# Reading a binding site through mutations: a minibinder against a gamma carbonic anhydrase family protein

R141 was the one arginine in a site made mostly of greasy and very small residues. On this target, a gamma carbonic anhydrase family protein, it lay on a strand beside V140, close to the hydrophobic side chains of L131, L133, M113, L143 and M151. Two acids, E146 and E147, sat nearby on a helix, and G97, G115, A116 and G117 formed a stretch with almost no side chain. A binder therefore had to satisfy one positive charge while covering a largely hydrophobic surface.

Every structure and every outcome below was computed; nothing was measured in a laboratory.

Target sequence: MKDTNKQHMPSIAESAFIAWNAHVCGDAELAEHTSVWFSATVRADIAPIKIGKNSNIQDNAVVHVDENIPCIVGENVTVGHGAILHSCTVKNGSTIGMGAIVLNEAVIEENSMVGAGALVTQGKTFPAGSLILGSPAKAVRSLTDEEIKAMKKNTENYVRHAAEEKERQKNRE

Starting binder, a 63-residue minibinder: MSVFEQLVALYGPEEAEEVYREASEQARERGYSDEERDQRIAFYLTLAMNGDADLLRRLLRSR

Structure prediction before any mutation:
Amino acid sequence: MKDTNKQHMPSIAESAFIAWNAHVCGDAELAEHTSVWFSATVRADIAPIKIGKNSNIQDNAVVHVDENIPCIVGENVTVGHGAILHSCTVKNGSTIGMGAIVLNEAVIEENSMVGAGALVTQGKTFPAGSLILGSPAKAVRSLTDEEIKAMKKNTENYVRHAAEEKERQKNRE
Amino acid sequence: MSVFEQLVALYGPEEAEEVYREASEQARERGYSDEERDQRIAFYLTLAMNGDADLLRRLLRSR
């Protein structure tokens, strides 16, 4: 689908993988080694979306915005299947679990995890390196160095998986 | 919903009990509270993303 806002076309790095049935439109900026997976939507129609290096937006995930409230995803971020990010900020090294919802102006600080199915309500923020669980979500403790390493490795695996899938998609008849 | 209920929903009651029993044993060995055990399960459950119970159990064993 073509962006009807003629002034704002996506800026997508050559190394990025965009699944054939994903939708990326508007003022979206996707940096090197990013990926947007099957049936995911990145819709920057009424405010900008930025997705930093090595970050992934998994199957059926949605990144959207309200007017004048951008959505910023940092570097080395995993956004799990079916997650919803809406006008929020997710800082470097963080993981958003499958089915989690992060609402307007919430800030997920560096190296944090939002657990599967959690609901982070508007304007909430938590210390860096937090384990954030529940609906409504709370920071329940700090993540350990081992846990942060595990998140980083998982995101790195997704960079490799995206490169492989990009080759498969390129060769599809 | 409790962590145990989440495990039952994902893997069924038999597998959920196995995971919980192993995690409880690890918690005793490592000095974790029941709450810390549950938080570790939630973390690795989130990290596993569509994994089966065997993957979750392997991740919980990692240091």

The binder met the target mainly through its third helix. There Q39 hydrogen-bonded to the target's R141, A42 packed on L133, F43 reached M113, L131, L143, E147 and M151, and L47 covered M113, A150, M151 and N154. Each design below was compared with the parent, meaning the best design up to that point.

## 1. T46V

The mutation T46V fell in the middle of the binder's helix 3. T46 packed on the target's M113 and G115, and its side chain hydrogen-bonded to the backbone of A116. The predicted effect was positive, and V46 was carried into the new parent. The hydrogen bond was gone, but V46 packed on G97, M113, G115 and A116. Valine is less polar than threonine, which probably suited this hydrophobic patch better.

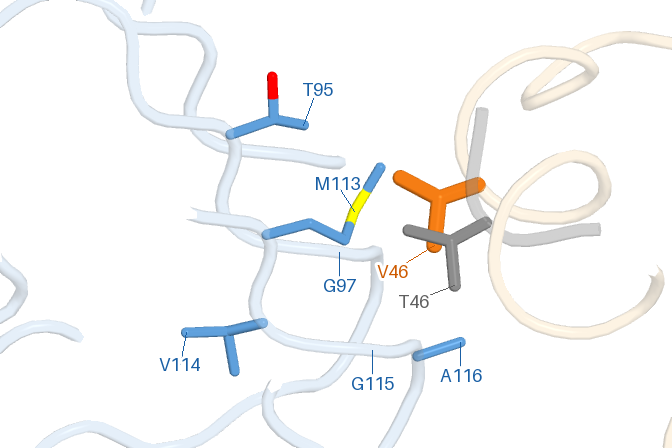
Close-up of T46V, with the old side chain in gray, the new one in orange and target residues, including G97, M113, G115 and A116, in blue. Throughout, dashed lines are the polar contacts of just the one model drawn; the text counts only contacts that most of the models share.

## 2. Q6W + R63P

Two mutations came together here. Q6, on the binder's helix 1, made only slight contact with the target's A116, and R63, in the loop at the end of the chain, was just within reach of E146. The pair was expected to be a stronger binder than the parent and replaced it. W6 now packed on A116 and G117, while P63 touched E146 as lightly as R63 had. Tryptophan's large ring offers more surface for packing, a likely contribution, but the two mutations were never separated.

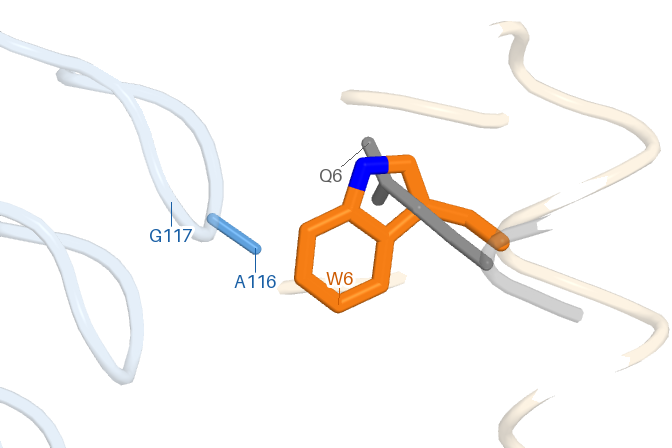
Close-up of Q6W beside A116 and G117 of the target.

## 3. Q39F

Q39, near the start of helix 3, packed on the target's L131, V140 and R141 and hydrogen-bonded to R141. The mutation Q39F put an aromatic ring there. It was predicted to destabilize the complex strongly, so the parent kept Q39. The model could no longer place the binder with confidence, leaving no reliable new contacts to read. Phenylalanine has no polar group to hydrogen-bond with R141, which may be what was missed.

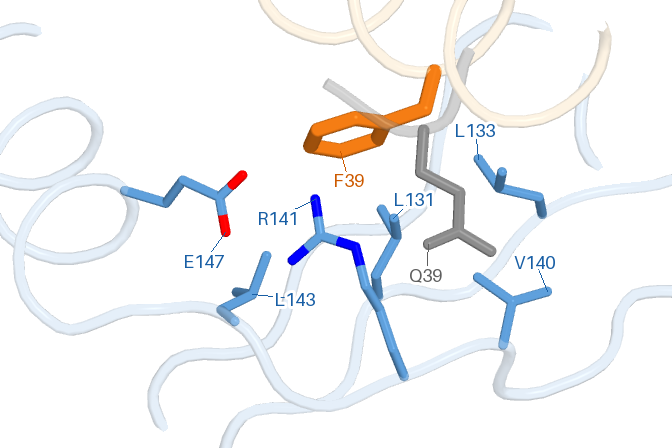
Close-up of Q39F, with L131, V140 and R141 among the target residues drawn.

## 4. Y44I

On helix 3, Y44 sat at the edge of the interface, with light contact to the target's E147 and A150. The mutation Y44I was predicted to be harmful, and the parent stayed unchanged. I44 held no lasting contact with the target. The binder's R40 gained a salt bridge with E147, but Q39 and F43 both lost their packing on L131, and V46 lost A116. Isoleucine is smaller than tyrosine and lacks its ring, so the edge was probably less well covered.

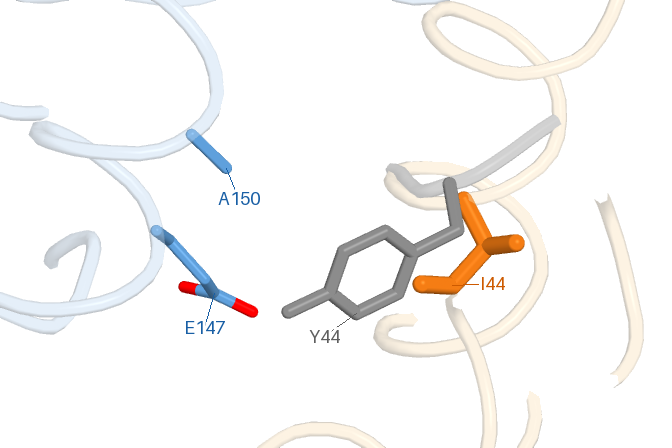
Close-up of Y44I beside E147 and A150 of the target.

## 5. R40W

R40, also on helix 3, lay lightly against two target residues of opposite charge, R141 and E147. The mutation R40W exchanged its charge for a large aromatic ring. This design was expected to be a weaker binder, and R40 was retained. W40 touched the same two residues just as lightly, while M49 gained packing on A116 and N50 a hydrogen bond to the target's Q58. These contacts do not explain the loss.

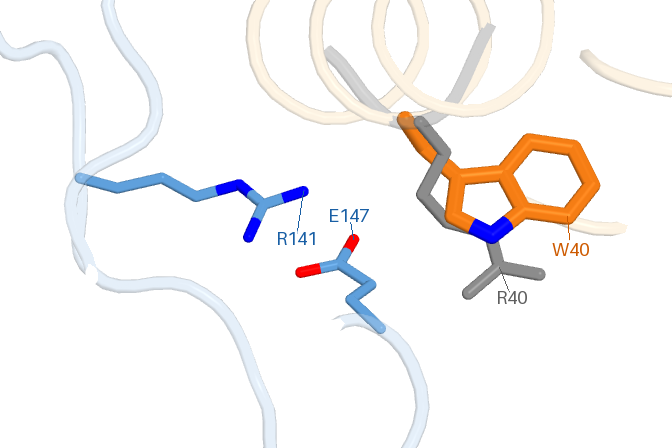
Close-up of R40W beside R141 and E147 of the target.

## 6. F43M + V46I

This design changed two helix 3 residues at the centre of the interface. F43 packed on the target's M113, L131, L143, E147 and M151; V46 packed on G97, M113, G115 and A116. Together the mutations were predicted to be very harmful, and neither was kept. No trustworthy placement of the binder came out of the model, so the new contacts could not be read. Both side chains had changed shape in a crowded region, but the pair alone could not show which mattered.

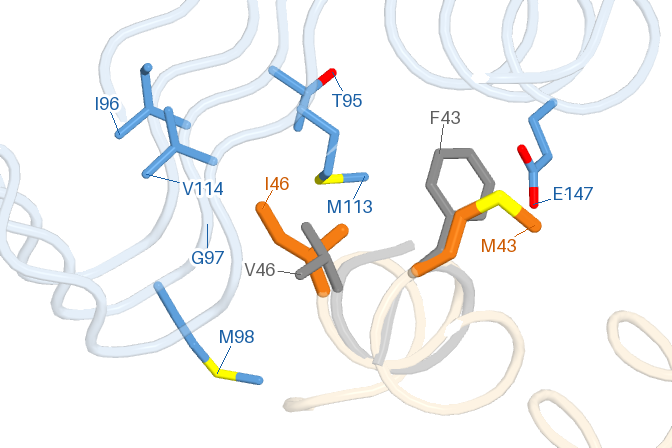
Close-up of F43M and V46I, the variant laid onto the earlier design's pose, with G97, M113 and E147 among the target residues drawn.

## 7. F43S

The mutation F43S replaced the same phenylalanine, with its five target contacts, by a small polar residue. The predicted effect was negative, and the parent kept F43. The binder shifted on the target. S43 packed on G115, and its side chain hydrogen-bonded to the backbone of A116. Y44 gained packing on M113 and a hydrogen bond to R141, but R40 came close to R141, a like charge, and W6 and Q39 lost packing. Serine is probably too small and polar to replace phenylalanine's hydrophobic cover.

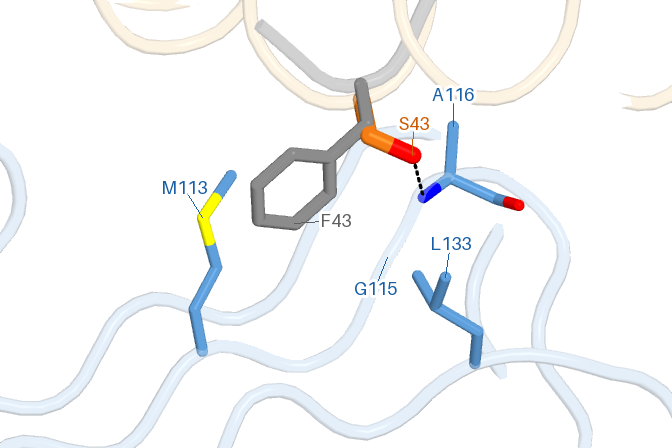
Close-up of F43S, the old binder laid onto the new pose, with M113, G115, A116 and L133 of the target.

## 8. Q39D + Y44F

Q39 packed on the target's L131, V140 and R141 and hydrogen-bonded to R141, while Y44 lightly touched E147 and A150. The mutations Q39D and Y44F gave the first a negative charge and took the hydroxyl from the second. The combination was predicted to destabilize the complex severely, and the parent stood. On paper, aspartate's charge should suit R141, yet the binder's position became uncertain in the model. Without reliable contacts, the cause and each mutation's share stayed open.

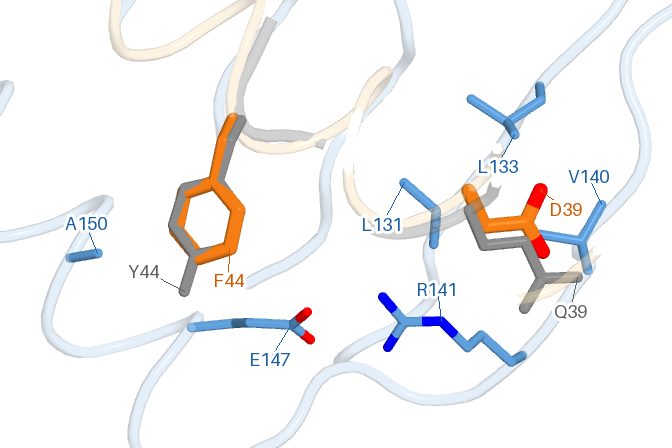
Close-up of Q39D and Y44F, with V140, R141, E147 and A150 among the target residues drawn.

## 9. Q39N + L45Y

Here Q39, with its packing and hydrogen bond at R141, was shortened by Q39N, and L45, which only grazed the target's M98, was enlarged by L45Y. The design was expected to be a far weaker binder, so both original residues stayed. N39 packed on L131 alone, losing V140 and R141. Y45 did pack on M98 and A116, but W6 lost A116. Asparagine keeps the amide of glutamine on a shorter side chain, which may explain the lost reach; the share of L45Y is unknown.

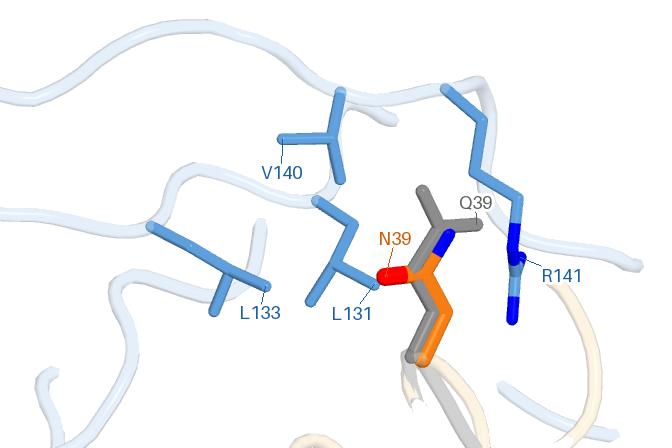
Close-up of Q39N, with L131, L133, V140 and R141 of the target.

## 10. A42V + M49N

A42, on helix 3, packed on the target's L133. M49, near the helix end, made light contact with Q58, H81, M98, N154 and Y158. The mutations A42V and M49N enlarged one and made the other polar. Their joint predicted effect was strongly negative, and the parent was not replaced. V42 still packed on L133, and N49 hydrogen-bonded to Q58, H81 and Y158, but F43 lost L131. The added hydrogen bonds make the size of the drop hard to explain from contacts.

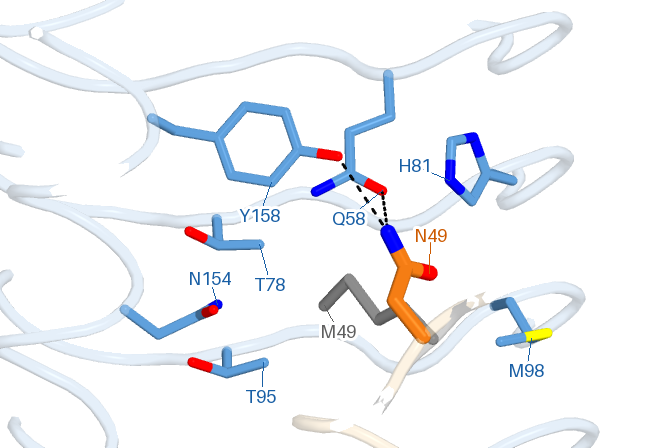
Close-up of M49N, with Q58, H81, M98 and Y158 among the target residues drawn.

## 11. F43H

With F43H, the phenylalanine packed among M113, L131, L143, E147 and M151 of the target gave way to another ring, a more polar one. The mutation was predicted to be very harmful, and F43 remained. The binder took up a different pose, in which H43 packed on G115 and L133 and its side chain hydrogen-bonded to the backbone of A116. Histidine's polarity was probably a poor match for this hydrophobic part of the site.

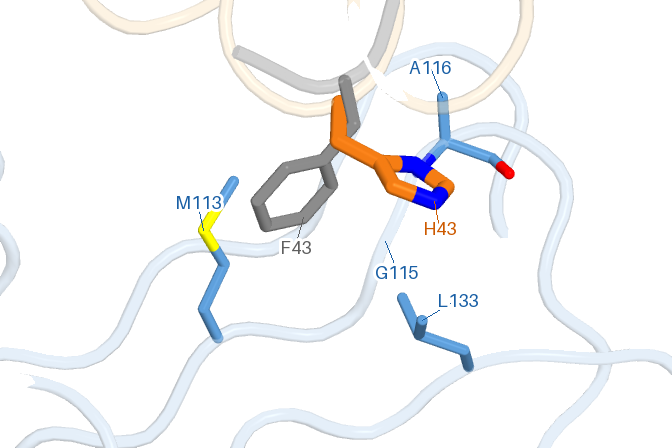
Close-up of F43H, the old binder laid onto the new pose, with M113, G115, A116 and L133 of the target.

## 12. F43Y + P63K

F43Y added only a hydroxyl to the central ring, which had packed on five target residues, and P63K put a positive charge where P63 lightly touched the target's E146. The design was expected to be a weaker binder than the parent, which stayed in place. Y43 kept M113, L143, E147 and M151, lost L131, and hydrogen-bonded through its side chain to the backbone of E147. K63 touched E146 no more than P63 had. Elsewhere, L10, M49 and N50 gained contacts and L47 lost A150. The polar hydroxyl may have been unwelcome, though P63K could also have contributed.

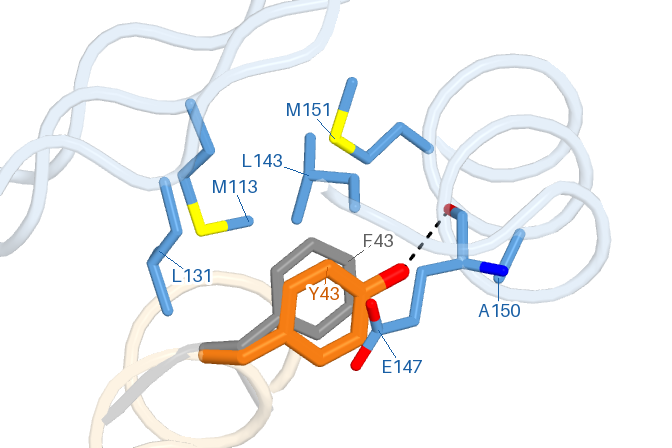
Close-up of F43Y, with M113, L143, E147 and M151 among the target residues drawn.

## 13. F43M

This design made F43M alone, trading the ring and its five target contacts for a flexible, hydrophobic chain. It was predicted to destabilize the complex badly, so the parent was kept. The pose was different again, with M43 packing on M113, G115 and L131 but not on L143, E147 or M151. Methionine is greasy but has no aromatic ring, which suggests that hydrophobicity alone was not enough.

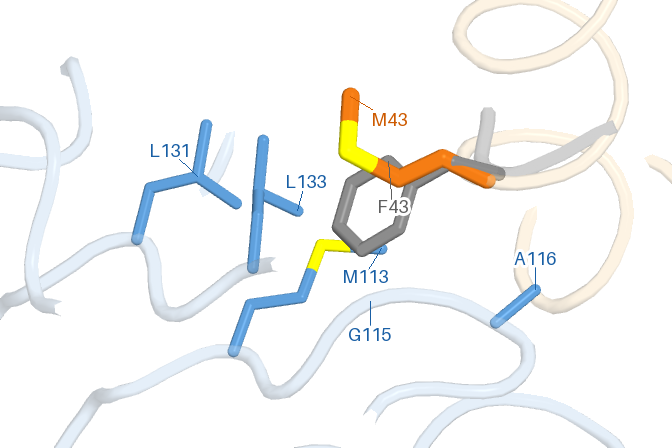
Close-up of F43M, the old binder laid onto the new pose, with M113, G115 and L131 among the target residues drawn.

## 14. F43L

F43L again removed the ring that packed on M113, L131, L143, E147 and M151, this time for a compact hydrophobic side chain. A far weaker binder was expected, and F43 was retained. The model gave no dependable position for the binder, so no contacts could be compared. Leucine is smaller than phenylalanine and not aromatic, and it probably filled the space less well.

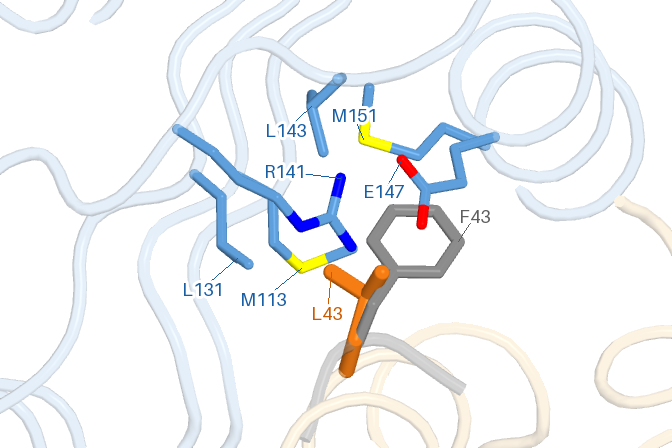
Close-up of F43L, with M113, L131, L143, E147 and M151 among the target residues drawn.

## 15. V46I

V46 packed on the target's G97, M113, G115 and A116. The mutation V46I added a single carbon. Its predicted effect was strongly negative, and the parent kept valine. Once more the binder could not be placed reliably, so the contacts say nothing direct. A likely reason is size: isoleucine may have been too large for the space beside these residues.

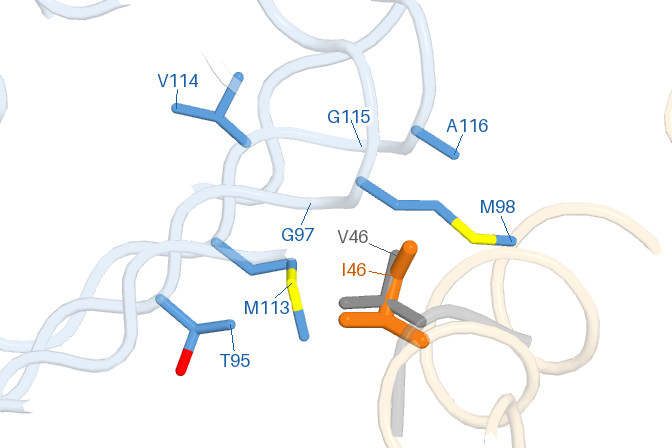
Close-up of V46I, with G97, M113, G115 and A116 among the target residues drawn.

## 16. N50D

N50 sat in the loop just after helix 3 and, in the parent, held no lasting contact with the target. The mutation N50D replaced its amide with a negative charge at nearly the same size. It was predicted to stabilize the complex, and D50 entered the new parent. D50 hydrogen-bonded to the target's H81 and Y158 and packed on Y158. Histidine can carry a positive charge, so the acid may have found a favourable partner in H81.

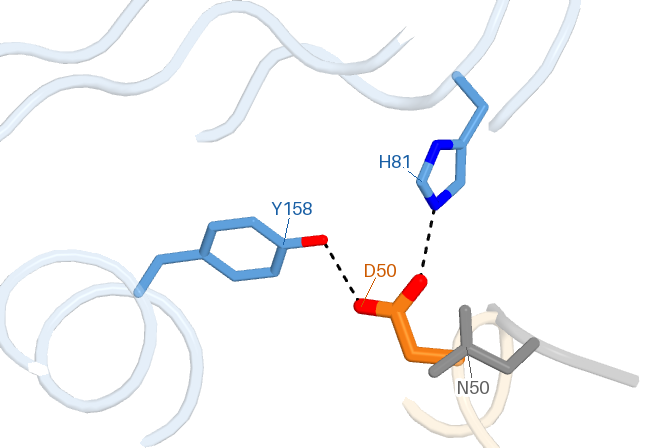
Close-up of N50D beside H81 and Y158 of the target.

## 17. M49P

M49, near the end of helix 3, packed on the target's H81 and M98. The mutation M49P put a proline at this helical position. It was predicted to be very harmful, and the parent stayed as it was. P49 still packed on H81 and M98, but F43 lost L131 and D50 lost its hydrogen bond to Y158. Proline tends to disrupt helices, so the damage probably came through the binder's own shape.

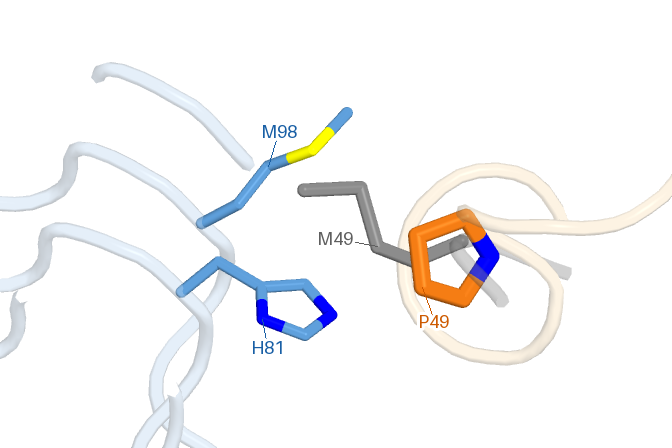
Close-up of M49P beside H81 and M98 of the target.

## The best design

The best design was the parent left by N50D, carrying Q6W, T46V, N50D and R63P. It was predicted to be a far stronger binder than the starting design, with a confidently modelled interface.

Final binder: MSVFEWLVALYGPEEAEEVYREASEQARERGYSDEERDQRIAFYLVLAMDGDADLLRRLLRSP

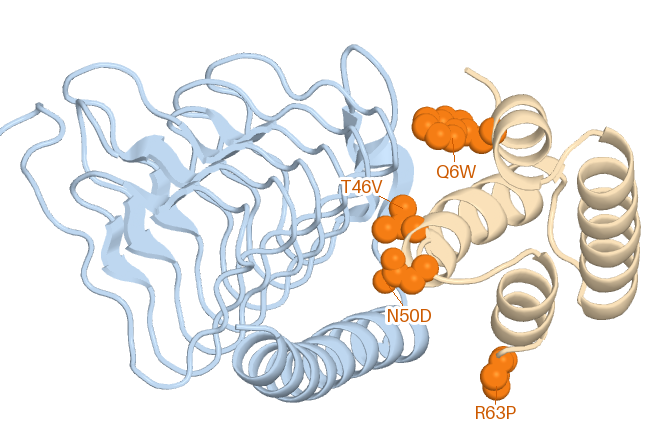
The whole final complex, with the target in pale blue, the binder in pale orange and the side chains that differ from the start as orange spheres.

## What this target wants from a binder

The predictions favored a helix with phenylalanine at its centre. F43 covered M113, L131, L143, E147 and M151, and serine, histidine, methionine and leucine were each predicted to be worse there. Tyrosine also lost, but only alongside P63K. The site seemed to want a ring that was both large and greasy.

At 46, beside G97, G115 and A116, valine was favored: threonine was more polar, isoleucine larger. At 39, glutamine combined packing with a hydrogen bond to R141. Phenylalanine failed there alone; aspartate and asparagine failed only in pairs, so the case against them is weaker. Y44 and R40 touched the target lightly, yet Y44I and R40W were both predicted to be harmful.

Toward the end of the helix, M49 was best kept. Proline was strongly disfavored, and asparagine lost in a pair with A42V, which leaves both of those mutations uncertain. Just beyond, an acid at 50 suited H81 and Y158. W6 offered useful packing on A116, though its benefit was never separated from that of R63P. L47 packed on M113, A150, M151 and N154 and was never varied.

The broader lesson is to avoid counting hydrogen bonds in isolation. T46V lost one and was predicted to improve binding, while F43S, F43H and the pair containing M49N gained some and were predicted to weaken it. Here the predictions favored preserving the hydrophobic core first, then placing polar groups where R141, H81 and Y158 could meet them.